The starting design is a 71-residue minibinder that lays two helices against a largely helical target, a hemerythrin-like metal-binding domain protein from Rhodoblastus. All structures and outcomes here, whether gains, losses or ties, are computational predictions rather than measurements.

Target sequence: MNLPKIPLGVDVMDRDHYALEHMFARTPQIADDDLPAHLDAILAEIAAHFVREEAAMEAAGVPILHCHRGQHAALLEEAGRLRNEFARVDAPARRHAIWFRLARLVSDHVASVDAISSRFFFDKAEESGAPAGRCG

Starting design: MTFLEKYKPGGLEFFAIAIEQFKLWLERRARRRGLVDPSGKEKVEELWQEFVRFVAEIEKNFLKRYKEYLQ

Co-folded model of the target and the binder:
């Protein structure tokens, strides 16, 4: 999973994205028999992250929250299809599903949808006196 | 289905919606701050154009990555 080199500047996003990156990065060290539990732990963290992120966007009055929720639903739907396929494949294909397919869905979301949405928080941080993050 | 496949390239509704909403958001912020004179309006336009360039770079990098995946 490839995260932006510079954090987005929104604490809930940066904390959770770092935690997800760490979980994906452990995939090579996970034994074959443990890959289903590893996937389920990652999926649970993705879902929990989306709940926290949407709550933060709602609290900040981010106007694109509805569209952002739509992106979360689409990602979770695809993750569900991946989870169903995962049960029917061998360990190398399971590693590919986690390391490439799922990690790509998450990193693409972070690098596009989250990066764009985070810019709506900087006005609130500026008003409260908190430092604005940088993009790019 | 990937983010890009759901929100087709060149017509990605999220990017377009975000660009429109960011200008409205900047205008609302300027009004709250009393920055509604010509210099305030110029600042809104400047910040919005910066955001448009930011989104364009994200879209360009996303499409490049997606194209490489398909090859």
């Amino acid at each position: 999973m490839n995260l932006p080199k510079i954090p987005l500047g929104v604490d809930v996003m940066d904390r959770d994205h770092y935690a997800l990156e760490h979980m994906f990065a452990r995939t090579p060290q996970i034994a074959d028999d443990d890959l289903p539990a590893h996937l389920d732990a990652i999926l649970a963290e993705i879902a929990a992250h989306f709940v926290r992120e949407e709550a933060a966007m709602e609290a900040a009055g981010v106007p694109i929250l509805h569209c952002h929720r739509g992106q979360h639903a689409a990602l979770l739907e695809e993750a569900g299809r991946l989870r169903n396929e995962f049960a029917r494949v061998d360990a190398p294909a399971r590693r590919h599903a986690i390391w490439f397919r799922l990690a790509r869905l998450v990193s693409d979301h972070v690098a596009s949808v989250d990066a764009i949405s985070s810019r709506f928080f900087f006005d609130k941080a500026e008003e409260s006196g908190a430092p604005a993050g940088r993009c790019g | 289905m990937t983010f890009l496949e759901k929100y087709k390239p060149g017509g990605l509704e999220f990017f377009a919606i975000a660009i429109e909403q960011f200008k409205l958001w900047l205008e609302r912020r300027a009004r709250r701050r009393g920055l509604v004179d010509p210099s305030g309006k110029e600042k809104v336009e400047e910040l919005w154009q910066e955001f448009v360039r930011f989104v364009a770079e994200i879209e360009k990098n996303f499409l490049k990555r997606y194209k490489e995946y398909l090859q």

The binder's first helix brings F14, F15, F22 and W25 against a patch that includes target I64, I116 and F120, while its second adds F51, F54, V55 and I58 around target I116. At the edges, binder arginines pair with target D108, D123, E126 and E127. Each step makes substitutions in the binder and is compared with the current lead, initially the starting design.

## Step 1: Positions 21 and 25

Q21→E with W25→E ranks far worse. Originally, Q21 rests on target I64 and F120, and W25 on target P63, F120 and D123. The variant cannot be placed reliably. Two new carboxylates beside a partly nonpolar, partly acidic surface may be too much, though neither can be blamed individually.

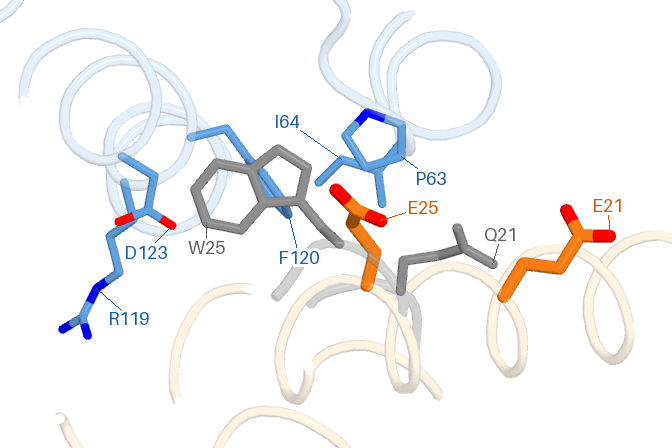
Q21→E and W25→E near target P63, I64, F120 and D123, with old side chains gray, new ones orange and target residues blue. In every panel, a dashed line is a polar contact in that particular model; the discussion ignores those that don't recur across predictions.

## Step 2: Positions 7, 11 and 58

Y7→K, G11→N and I58→V leave the ranking essentially unchanged. Position 7 stays free of lasting contacts, and N11 only grazes target Q71, S112 and V113. Valine, one carbon smaller than isoleucine, still meets target S112 and I116, which may explain the tolerance. The lead stays.

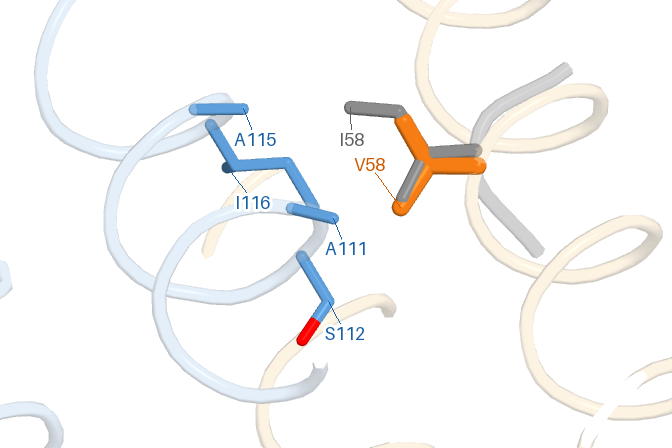
I58→V beside target S112, A115 and I116.

## Step 3: Positions 25 and 58

With W25→A and I58→V, the design ranks about level with the lead and is not adopted. Alanine gives up the tryptophan's contacts and meets target F122 instead, while V58 keeps the same partners. Binder Y7 gains target A74 and L75, and Q21 gains target P63, perhaps offsetting the lost ring.

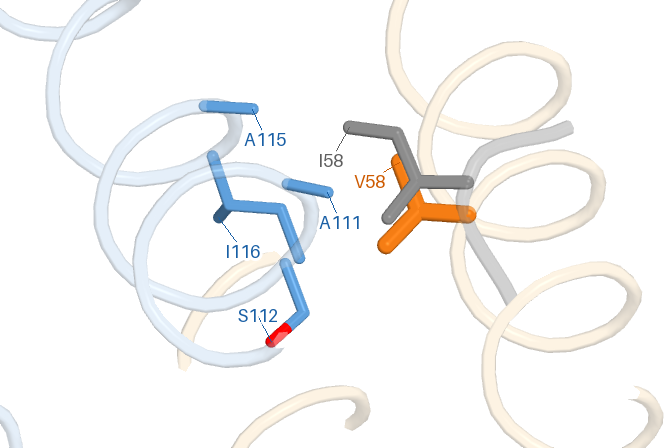
I58→V with target A111, S112, A115 and I116.

## Step 4: Positions 14 and 51

The calculation disfavors F14→Y with F51→M. Y14 keeps target I64, C67, V113 and I116, adds Q71 and hydrogen-bonds to H68. M51 retains target R119 but loses I116. The new hydrogen bond may not repay the lost nonpolar packing, or the hydroxyl may itself be costly to bury.

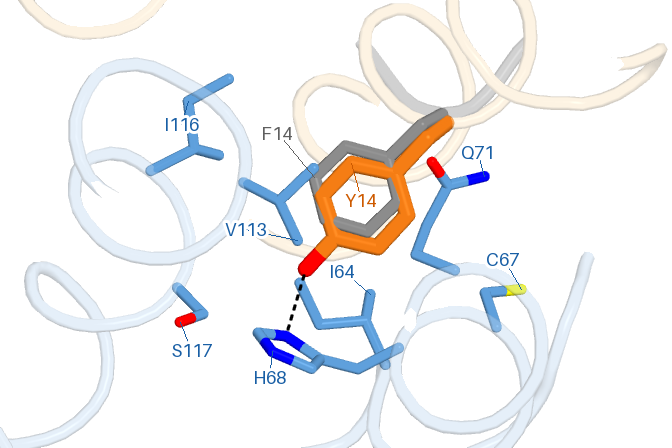
F14→Y among target I64, C67, H68, Q71 and I116.

## Step 5: Positions 14, 18 and 22

F14→M, A18→G and F22→A are strongly disfavored, and no dependable bound arrangement emerges. The variant removes one ring from target I64, C67, V113 and I116, and another from target R119 and F120. Glycine also tends to destabilize helices, so both packing and fold may suffer.

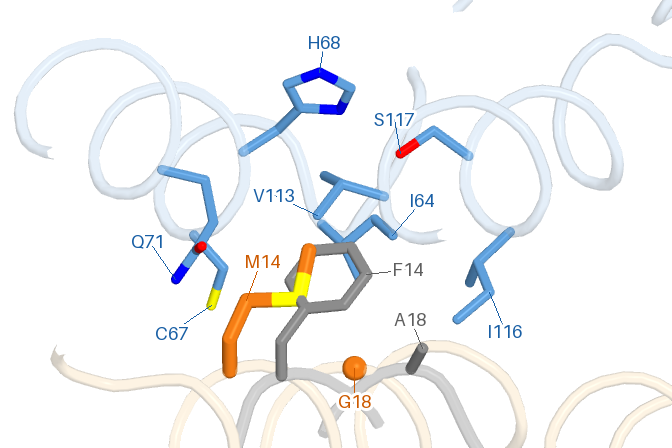
F14→M and A18→G near target I64, C67, V113 and I116.

## Step 6: Positions 21, 28 and 54

Combining Q21→Y, R28→L and F54→W ranks much worse. In the lead, R28 only brushes target P63, whereas Q21 lies against target I64 and F120, and F54 against target A115, I116 and R119. Larger rings could crowd these two occupied sites, but the variant's placement is too uncertain to tell.

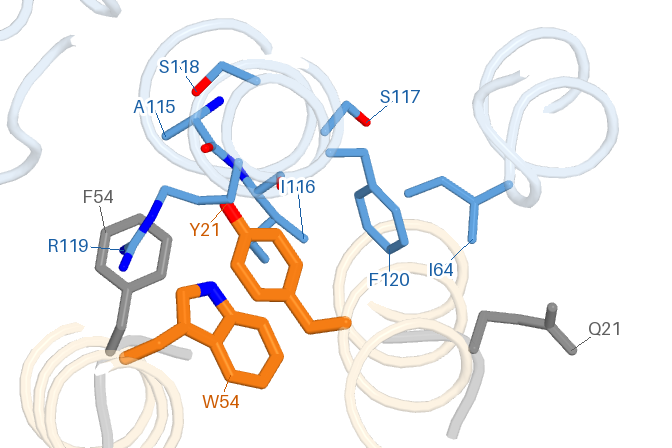
Q21→Y and F54→W, overlaid on the earlier design's pose, near target I64, I116, R119 and F120.

## Step 7: Positions 25 and 47

W25→E with L47→E is neither favored nor disfavored, so the lead stands. E25 trades the tryptophan's partners for target F122, which binder F22 and L26 now also reach. Position 47 remains outside the interface. Glutamate at 25 can therefore be accommodated, and seems insufficient by itself to explain step 1.

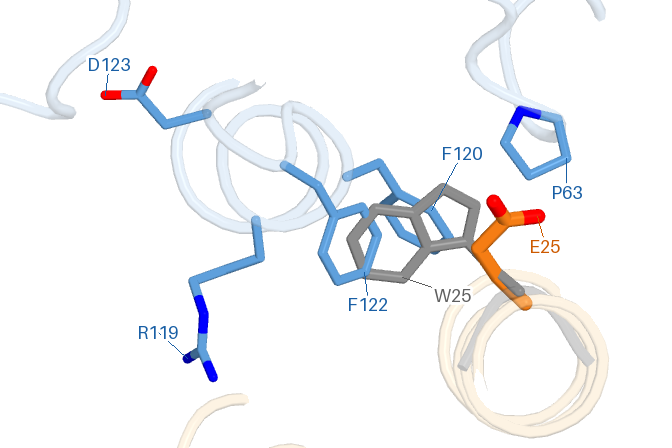
W25→E near target P63, F120, F122 and D123.

## Step 8: Positions 3 and 28

The ranking hardly moves with F3→L and R28→K. Neither residue at position 3 holds a stable contact, and lysine loses only the arginine's glancing touch on target P63. These conservative substitutions apparently disturb little, and they are not kept.

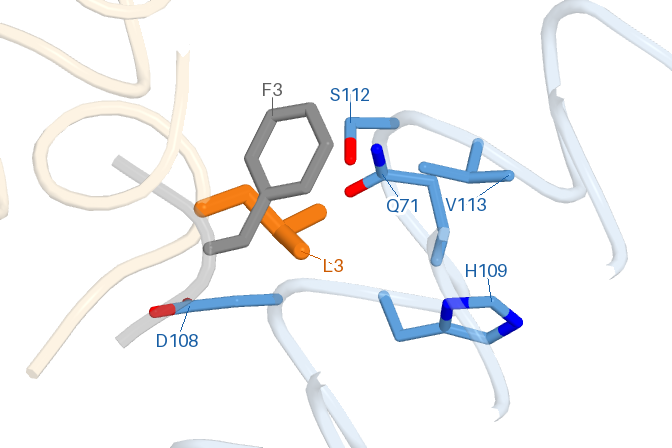
F3→L with target Q71, D108, H109 and S112.

## Step 9: Positions 58 and 65

I58→V together with R65→L ranks worse. V58 again keeps its contacts, and its earlier tolerance points toward position 65. Arginine there forms a salt bridge with target D108, despite lying near the like-charged target R104. Leucine merely skims R104 and offers no polar group to either, a plausible mismatch for this charged patch.

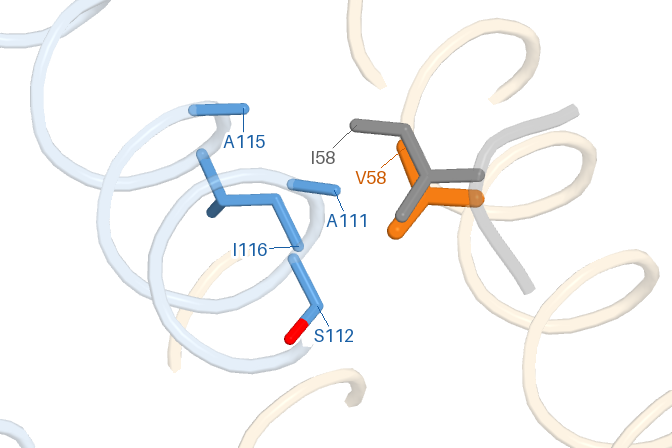
I58→V next to target S112 and I116.

## Step 10: Positions 9 and 21

P9→I with Q21→E ranks better. Position 9 has no persistent target contact before or after, and E21 keeps target I64 and F120. Elsewhere, binder Y69 gains a hydrogen bond to target D108 and R65 settles against that residue, while W25 loses its packing with target D123. Replacing proline may steady the first helix, but the contacts do not single out a cause. Both substitutions enter the current lead.

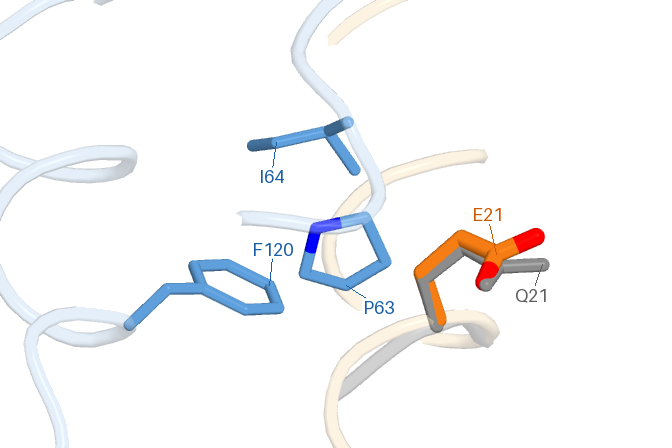
Q21→E beside target P63, I64 and F120.

## Step 11: Positions 29 and 58

R29→E and I58→T rank far below the current lead, with no trustworthy model of the complex. R29 only lightly contacts target F122 in this lead, but reversing its charge could repel nearby target acids. Threonine resembles the tolerated valine in shape, yet brings a hydroxyl to the site on target I116. Either could contribute.

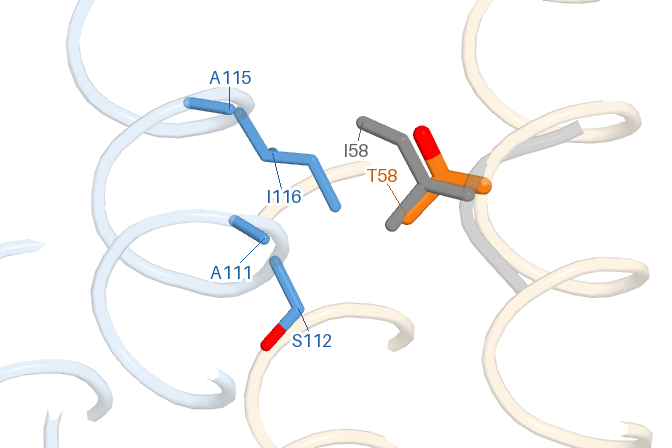
I58→T, overlaid on the earlier design's pose, near target S112 and I116.

## Step 12: Positions 55, 57 and 65

The calculation heavily disfavors V55→D, E57→R and R65→N, leaving the binder's placement unresolved. E57 has no regular target partner, but V55 rests on target I116 and R65 pairs with target D108. A charge against that isoleucine is a likely liability, although the other substitutions may share the blame.

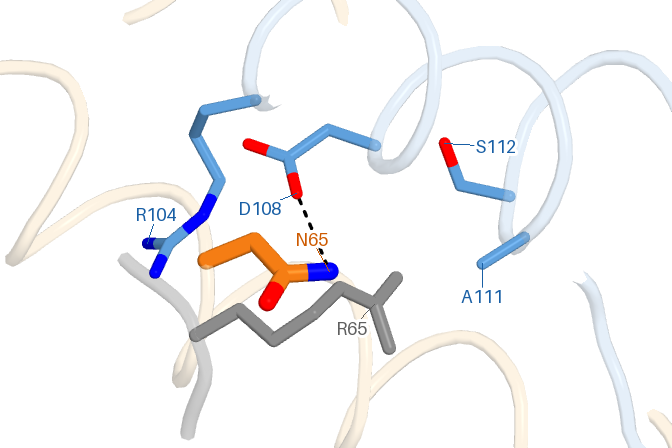
R65→N near target R104 and D108.

## Step 13: Positions 25, 54 and 69

W25→F, F54→E and Y69→R roughly tie with the current lead, which is retained. F25 keeps target F120 but loses P63. E54 exchanges packing on target A115, I116 and R119 for a salt bridge with R119. R69 replaces tyrosine's contacts with target R104 and D108 by a salt bridge to D108. Complementary charges may compensate for the lost packing.

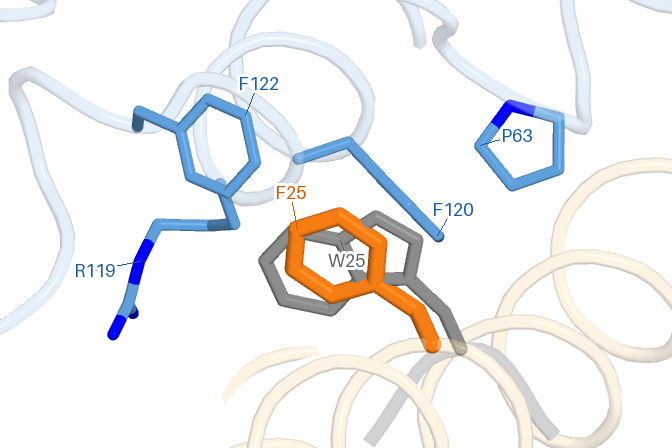
W25→F with target P63, F120 and F122.

## Step 14: Positions 25 and 53

With W25→M and R53→V, the design ranks much worse and has no convincing bound position. W25 covers target P63 and F120, while R53 holds no lasting contact. Since alanine, glutamate and phenylalanine have all been tolerated at 25, the contacts do not explain this drop. Valine's weaker helix preference is one possibility.

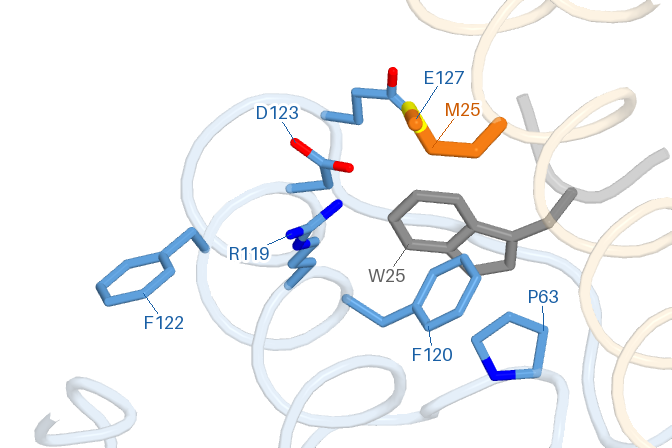
W25→M near target P63, F120 and F122.

## Step 15: Positions 15 and 68

F15→Y plus E68→M is disfavored. Y15 meets target S112 and I116 just as phenylalanine does, and binder position 68 stays clear of the target. The contacts reveal no cause, though a hydroxyl beside I116 or the loss of a surface charge could matter.

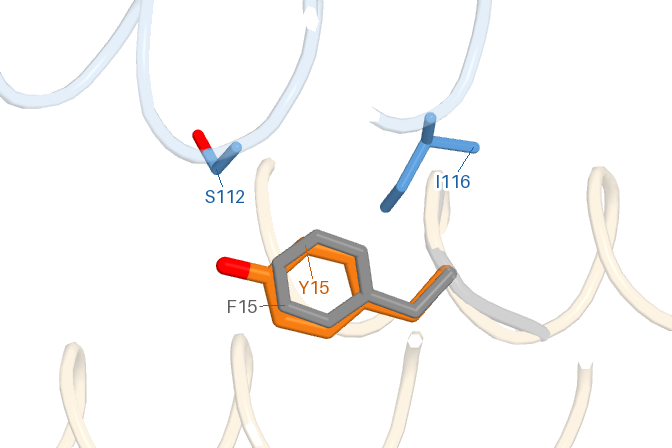
F15→Y against target S112 and I116.

## Step 16: Positions 7, 11 and 65

The calculation favors Y7→K, G11→T and R65→S. Where Y7 only grazes target D108, K7 lies on target A74 and L75. T11 turns glycine's faint contact with target Q71 into a hydrogen bond. S65 gives up the salt bridge but hydrogen-bonds to both target R104 and D108, suggesting that a small, neutral polar group suits this mixed-charge patch.

Binder F3 also moves from target L105 to A74 and E77, L4 reaches target E78, and Y69 loses its hydrogen bond to target D108. No single substitution can be credited, and all three are carried forward.

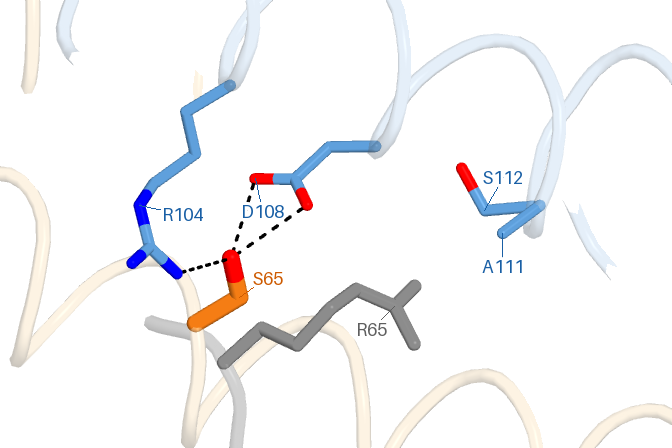
R65→S with target R104, D108, A111 and S112.

## The resulting design

The best design overall comes from step 16 and carries Y7→K, P9→I, G11→T, Q21→E and R65→S. It ranks far better than the start, with a confidently predicted interface.

Final design: MTFLEKKKIGTLEFFAIAIEEFKLWLERRARRRGLVDPSGKEKVEELWQEFVRFVAEIEKNFLKSYKEYLQ

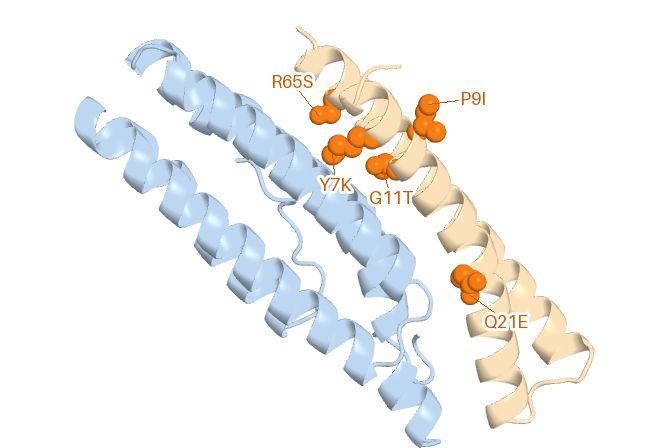
The final complex, with the target pale blue, the binder pale orange and side chains that differ from the start as orange spheres.

The predictions favor a nonpolar core centered on target I116 and extending to I64 and F120. Phenylalanines at binder positions 14, 15, 22 and 51 cover it, supported by aliphatic residues at 55 and 58. Position 25 accepts several kinds of side chain, and 54 appears able to use either a ring or an acid facing target R119.

Around that core, the favored design pairs binder R29, R32 and R33 with target D123 and E127. It places small hydrogen-bonding side chains at 11 and 65, facing target Q71 and the R104/D108 pair, and extends its N-terminal contacts along target A74 to R81.

Combinations that strip core rings, add polar groups near target I116, enlarge both 21 and 54, or put leucine at 65 are disfavored. Because substitutions always come in groups, these are predicted tendencies rather than proven effects of single residues.